# A nanobody against Hyphomicrobium thioredoxin

A tryptophan stands out on this face of Hyphomicrobium thioredoxin. It belongs to a largely helical site, where a proline, an isoleucine and a valine offer more nonpolar surface, and charged residues lie around them. Our binder is a nanobody of 113 residues.

The target: MLALASNAQAAELIMVRQTGCSWCALWDREIGPIYPVSDEGRFAPLRHIDLRAPLPSFITKPVTVTPTFILVEDDREIGRITGYPGETFFWGMLSEIFELSSFGQNKPS

The starting nanobody: EVQLVESGGGVVQPGGSLRLSCVASRIISRLHIVAWYRQTPGNQRDWLATISSDGRTNYADSVKGRFTVSRDNAKNTVYLQMNSLRPEDTALYYCRDYRRSYWGQGTLVTVSS

The predicted pose of the binder on its target:
């Protein structure tokens, strides 16, 4: 569910995770409370997929590490972050992949 | 880098209210996404509430309905309004901008009869 540009494009941030994943739990504590209210989270709502569940068919690169984050837009993988590198590096890496999507064109001034 | 300063803590009776403030120590630093936390001795900081630069909010279940986070961007200040306070809300309260690693000294809230 996206606000302003909801009728133009659909984007999601897929978090591939699994039960017992300590790095997933750390992400939940450090990023999870912030992401939904961030500009990134508004643009690309978080979607959880279990490691053993099928990914959308347009995602052709396998996932073998949890967590793995995949930015998708209009049925296309835009970029991914493999693993959780800690709070500061995560936001930086996220910014880089979001700039490859329509997010970079839709920034409010 | 900018240090955030918490204020507004004090002693209140159960059921009472307090409003905490979070300001940047330097006028040139704009607050981005700000979150409130609290901590009791010997425990990790617990997240309470988050507010984005344009006013979107997220709350921990433990404080939903009792605490409200707000901001005044002209004053570069974020507030935490705490209502219906309980003894278990006694803690040192901190604010943090999500892009910064600094913790301030916190502001102490004591809820006791």
């Amino acid at each position: 569910m996206l606000a302003l540009a909801s009728n133009a494009q659909a984007a999601e941030l897929i978090m591939v995770r699994q039960t017992g994943c300590s790095w997933c739990a750390l992400w939940d504590r450090e990023i999870g409370p912030i992401y939904p209210v961030s500009d990134e989270g508004r643009f690309a709502p978080l979607r959880h997929i279990d490691l053993r569940a099928p990914l959308p068919s347009f995602i052709t690169k396998p996932v073998t590490v949890t967590p793995t984050f995949i930015l998708v837009e209009d049925d296309r993988e835009i970029g991914r972050i493999t693993g959780y590198p800690g709070e500061t590096f995560f936001w930086g890496m996220l910014s880089e992949i979001f700039e490859l999507s329509s997010f970079g064109q839709n920034k409010p001034s | 880098e900018v240090q955030l300063v918490e204020s507004g803590g004090g002693v209140v009776q159960p059921g009472g209210s307090l409003r905490l403030s979070c300001v940047a120590s330097r006028i040139i630093s704009r607050l981005h996404i700000v979150a409130w936390y609290r901590q009791t001795p010997g425990n990790q900081r617990d997240w309470l509430a988050t507010i984005s630069s344009d006013g979107r909010t997220n709350y921990a279940d433990s404080v939903k309905g009792r605490f409200t986070v707000s901001r005044d961007n002209a004053k570069n200040t974020v507030y935490l309004q705490m209502n219906s306070l309980r003894p278990e809300d006694t803690a040192l309260y901190y604010c943090r901008d999500y892009r910064r690693s600094y913790w301030g000294q916190g502001t102490l809230v004591t809820v006791s009869s």

Numbering runs sequentially along each chain, without an antibody scheme. Every structure we discuss is a computed prediction, and every outcome comes from scoring its interface, with nothing measured. Each mutant is built on the best design so far, the incumbent, and replaces it only by ranking better. Substitutions are always in the binder.

## CDR3 and the charged rim

We begin with Y98→V + S101→E in CDR3. Y98 lies against the target's I34 and W91, while S101 has no lasting contact. The modelled interface improves, and this mutant becomes the incumbent. V98 keeps I34, E101 hydrogen-bonds to the target's T88, and the binder's R99 now rests on W91, although its T50 loses a hydrogen bond to the backbone of target P33. Perhaps the smaller valine leaves R99 room beside the tryptophan.

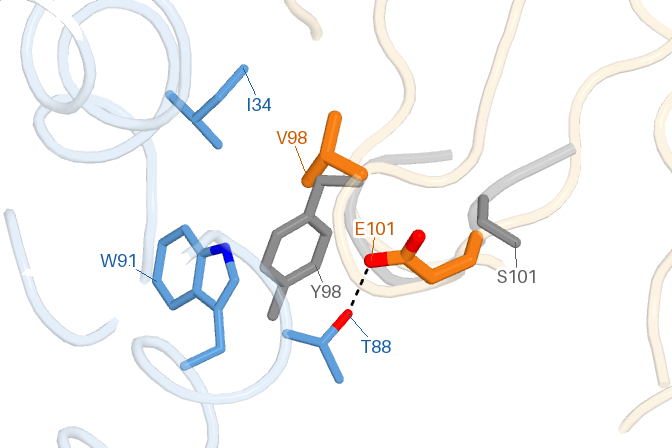
Y98→V + S101→E near target I34, T88 and W91, with old side chains gray, new ones orange and target residues blue. Here and below, any dashes link polar atoms that lie close in one sampled model; the discussion ignores those that don't recur across predictions.

In CDR2, D54→E lengthens an acid that forms a salt bridge with the target's R42. The ranking hardly moves, so D54 stays. E54 loses the bridge and sits near the like charge of target D39. The contacts do not explain why that costs so little.

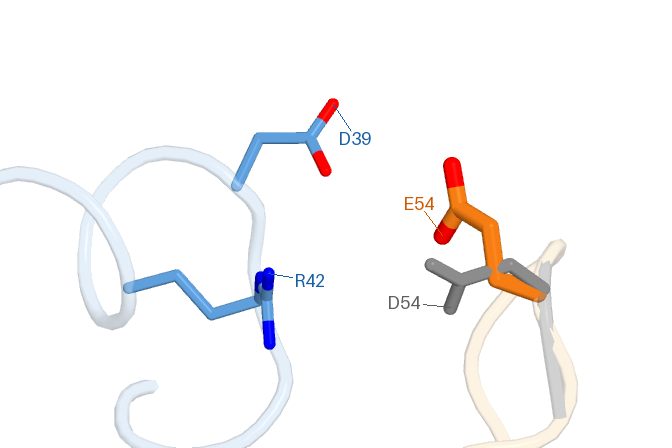
D54→E with target D39 and R42.

E101→S restores the original serine in place of the glutamate bonded to target T88. This mutant scores level with the incumbent, and we keep E101. The serine only grazes T88, so the hydrogen bond seems dispensable, and the earlier gain probably came from Y98→V.

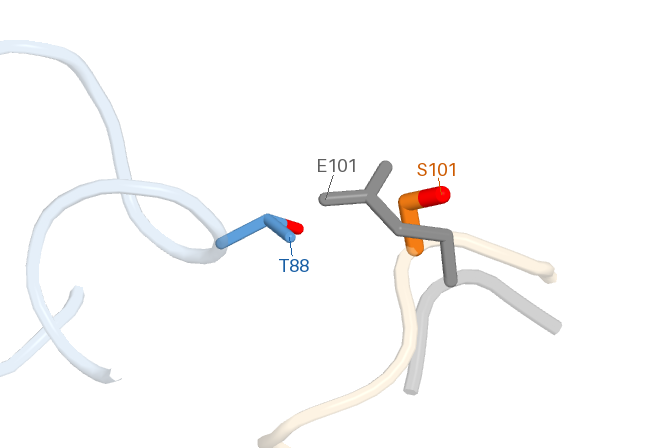
E101→S beside target T88.

Now take V98→M + R99→Y. V98 touches the target's I34, and R99 both leans on W91 and makes a salt bridge with E40. The modelled interface deteriorates sharply. With no reliable placement of the nanobody, we have no new contacts to read. Lost charge pairing or extra bulk at 98 could be responsible.

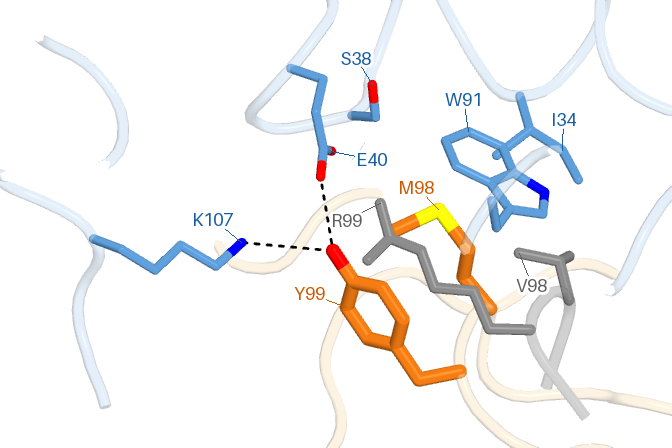
V98→M + R99→Y amid target I34, S38, E40, W91 and K107.

## CDR2 and its neighbors around the target's V37

S52→T + R56→L alters residues that both touch the target's V37. R56 also lies along target R42, despite their shared positive charge. The mutant ranks far worse, and its pose is uncertain. Leucine removes the repulsion but also the ability to hydrogen-bond through the side chain, while threonine adds a branch near V37. We cannot separate these effects.

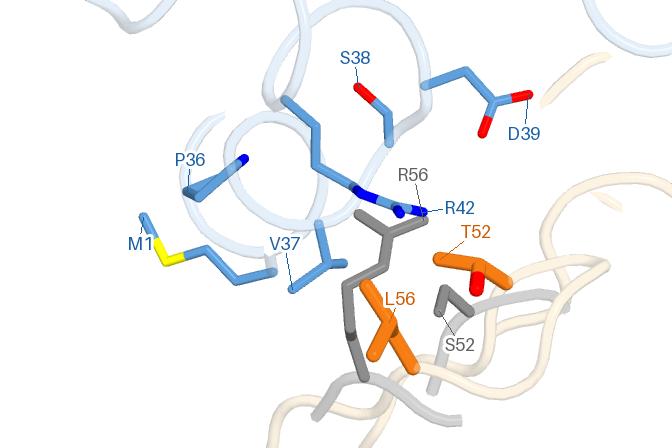
S52→T + R56→L with target M1, P36, V37, S38, D39 and R42.

With A35→D + R56→Q, we change that same arginine and a CDR1 alanine that just brushes the target's I34. Computed binding falls steeply. No trustworthy pose emerges. An acid next to isoleucine could be costly, since burying a charge strips away its water, but the glutamine may contribute too.

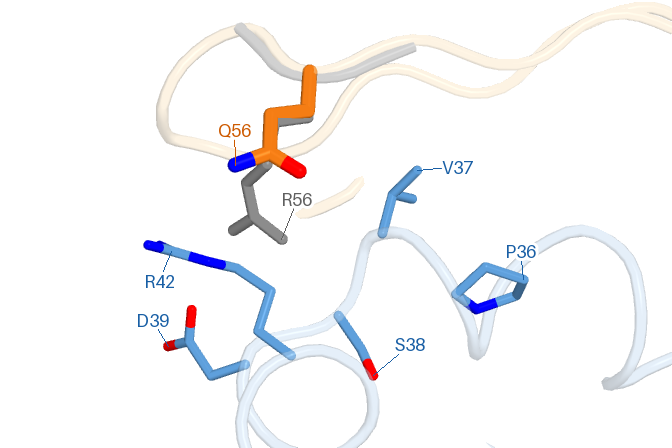
R56→Q, with the mutant laid onto the earlier design's pose, near target P36, V37, S38, D39 and R42.

R56→L + R99→S replaces the arginine beside target V37 and R42, along with the one engaging E40 and W91. It scores below the incumbent. L56 still touches V37 and R42, and the binder's T50 regains its backbone hydrogen bond, but S99 holds on to nothing. Losing R99's contacts is a plausible cause, though not an isolated one. Leucine at 56 evidently can coexist with a defined pose.

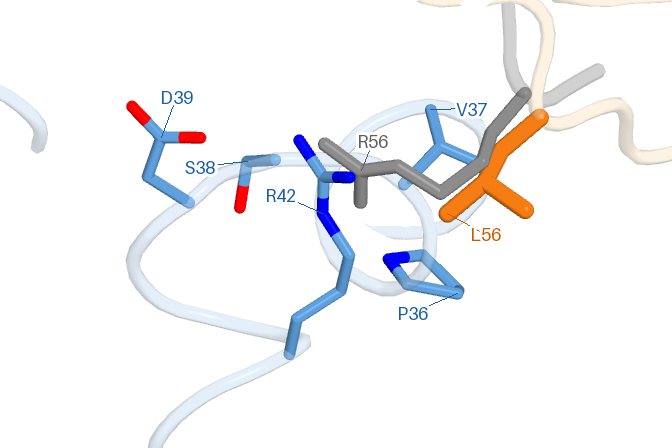
R56→L with target P36, V37, S38, D39 and R42.

## The hydrophobic patch at the target's I34 and W91

A35→V + V98→F enlarges side chains by the target's I34, which A35 skims and V98 touches directly. The result ranks much worse. Both new residues contact I34, F98 reaches W91, and the binder's T50 recovers its hydrogen bond, yet R99 loses W91. Added bulk may displace the arginine, so more hydrophobic contact need not mean a better fit.

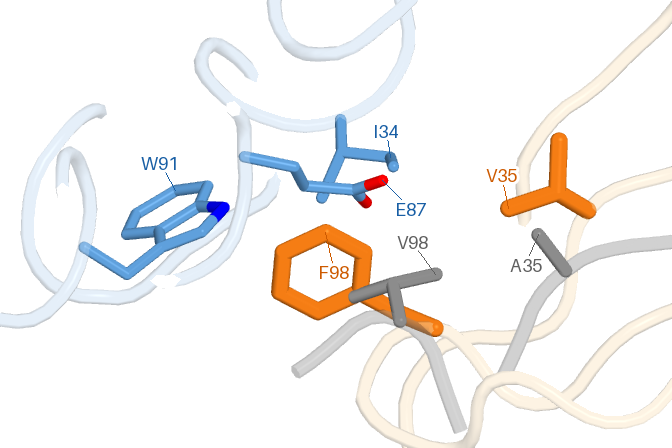
A35→V + V98→F beside target I34, E87 and W91.

A35→M changes only the alanine at the edge of target I34. Predicted binding drops heavily, and the complex has no dependable arrangement. Here we can assign the loss to a single position. Aspartate, valine and methionine differ chemically but all exceed alanine in size, which suggests there is little room.

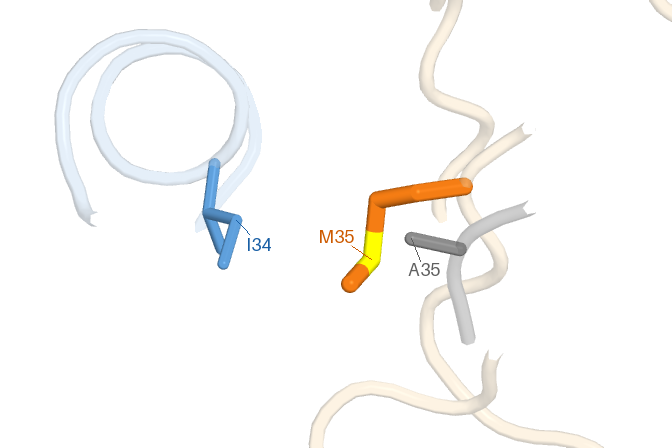
A35→M next to target I34.

I33→L, also in CDR1, swaps in an isomer for a residue touching the target's I34 and S38. This mutant scores above the incumbent and takes its place. L33 keeps those neighbors and adds V37 and W91. The binder's W47 gains I34 and its V98 gains W91, while its S52 lets go of V37. Leucine branches farther from the backbone, a shape that apparently lets the whole patch settle together.

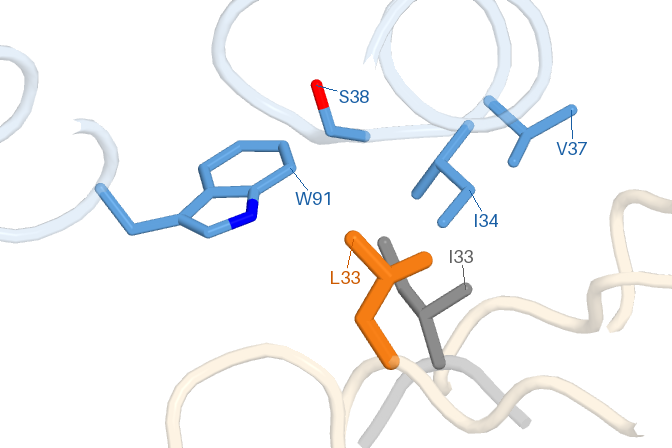
I33→L among target I34, V37, S38 and W91.

## Salt bridges and the packing between them

Consider R56→E + R96→Y. In this incumbent, R56 hydrogen-bonds to the backbone of target V37 and pairs with D39, still close to R42. R96 pairs with target E87. Computed binding goes down a long way, leaving the pose unresolved. Neither replacement can pair with an acid, and E56 might repel D39, so lost charge complementarity is a likely explanation.

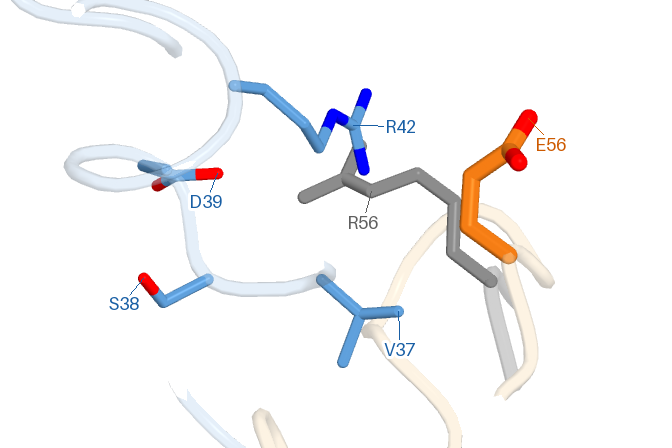
R56→E with target V37, S38, D39 and R42.

V98→F + R99→L returns us to CDR3, where V98 touches target I34 and W91, and R99 spans E40 and W91. The mutant lands far below the incumbent. The prediction cannot place it with confidence. As with methionine and tyrosine, we have added bulk at 98 while removing charge at 99, and either might hurt.

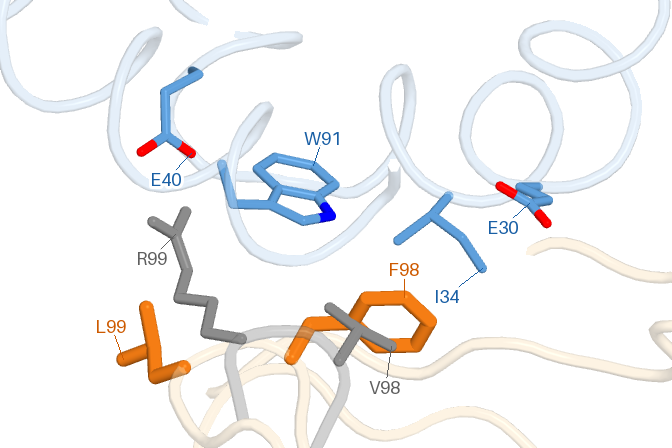
V98→F + R99→L near target E30, I34, E40 and W91.

Next is T50→V + S53→Y in CDR2. T50 rests against the target's I34 and V37, and S53 has no persistent partner. Computed binding goes up, and both substitutions carry forward. V50 has the same neighbors as threonine, while Y53 also lacks a steady contact. Trading a hydroxyl that no longer bonds to the target for a methyl should suit this nonpolar spot, but we cannot rule out an indirect effect of the tyrosine.

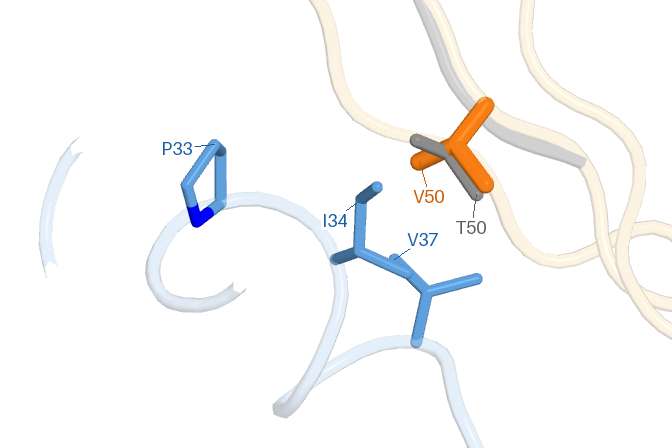
T50→V against target P33, I34 and V37.

In T57→A + V98→K, the threonine makes only glancing contact with target V37, and the valine sits against I34 and W91. The modelled interface deteriorates badly. A57 remains peripheral, and K98 keeps W91 but leaves I34. The binder's R99 loses both E40 and W91, and its R56 loses a hydrogen bond to the backbone of target S38. A new bond from binder Y37 to target E87 does not compensate. A long cation beside R99 is the likelier culprit, though the substitutions come together.

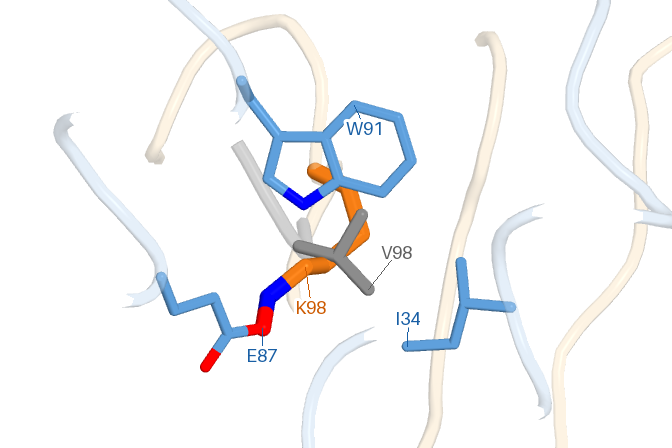
V98→K with target I34, E87 and W91.

## Contacts at the target's T88 and along its helix

E101→T shortens the residue that touches and hydrogen-bonds to target T88. The score is essentially unchanged, and E101 remains. T101 still touches T88 without the bond, and the binder's R56 loses its bond to target S38. As with serine, the position appears tolerant.

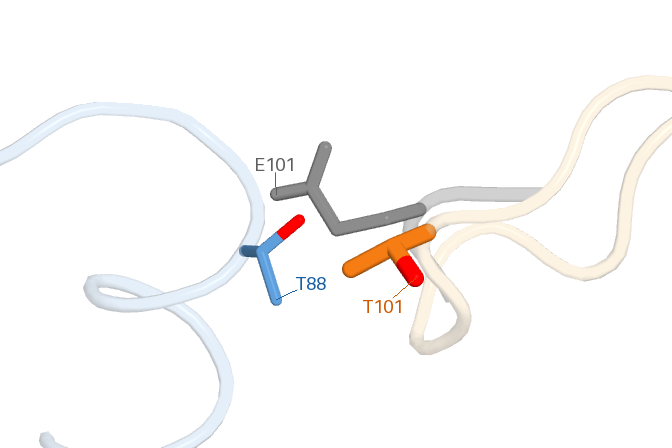
E101→T beside target T88.

V50→I adds a carbon to the side chain lying against target I34 and V37. This one ranks worse. I50 retains those contacts, but the binder's L33 and W47 both lose I34, and its R56 loses the bond to the S38 backbone. The larger residue probably props its neighbors away from the target.

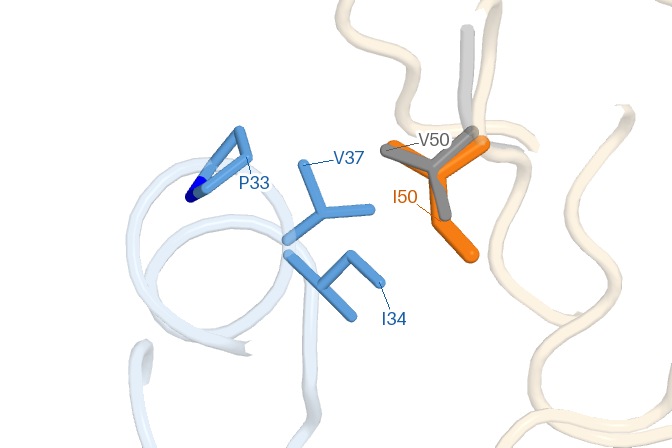
V50→I against target P33, I34 and V37.

L33→R + E101→D alters the leucine nestled among target I34, V37, S38 and W91, and the glutamate at T88. Predicted binding plunges, with no credible pose. Since position 101 tolerates serine and threonine, suspicion falls on putting a charge into the hydrophobic patch, although aspartate is untested alone.

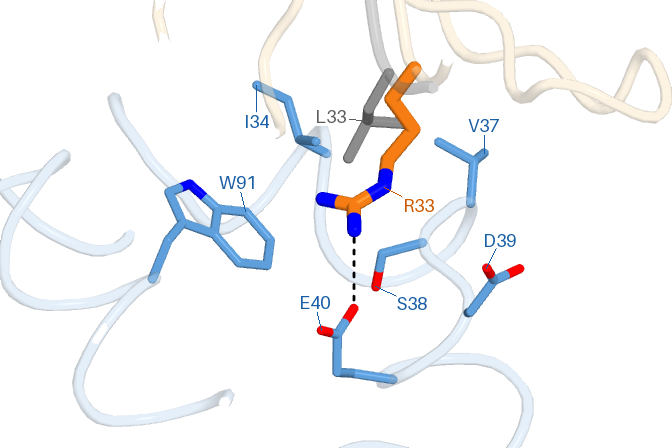
L33→R with target I34, V37, S38, D39, E40 and W91.

## What this surface asks of a binder

The best design overall carries I33→L + T50→V + S53→Y + Y98→V + S101→E. It ranks far better than the start, and its interface is predicted with confidence.

Its sequence: EVQLVESGGGVVQPGGSLRLSCVASRIISRLHLVAWYRQTPGNQRDWLAVISYDGRTNYADSVKGRFTVSRDNAKNTVYLQMNSLRPEDTALYYCRDVRREYWGQGTLVTVSS

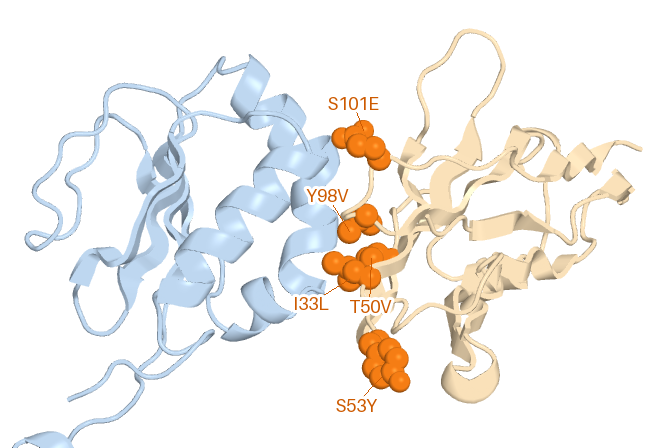
The final complex, with the target pale blue, the binder pale orange and side chains that differ from the start as orange spheres.

The predictions favor closely fitted nonpolar side chains over the target's P33, I34, V37 and W91. On the binder, that means leucine at 33, valine at 50 and 98, and the framework's W47, with a small alanine at 35.

Around that core, they favor keeping the binder's R56, R96 and R99 opposite the target's D39, E87 and E40, respectively, with R99 also lying on W91. Every mutant that replaces one of these arginines ranks worse, though none is changed alone. Binder Q44 and N58 add hydrogen bonds to target R29 and the P33 backbone, of untested value. Positions 54 and 101 look more forgiving, despite their polar contacts.

What the predictions discourage is extra bulk at binder positions 35 and 50, and probably large side chains at 98, charge within the hydrophobic patch, and loss of the arginines facing the target's acids.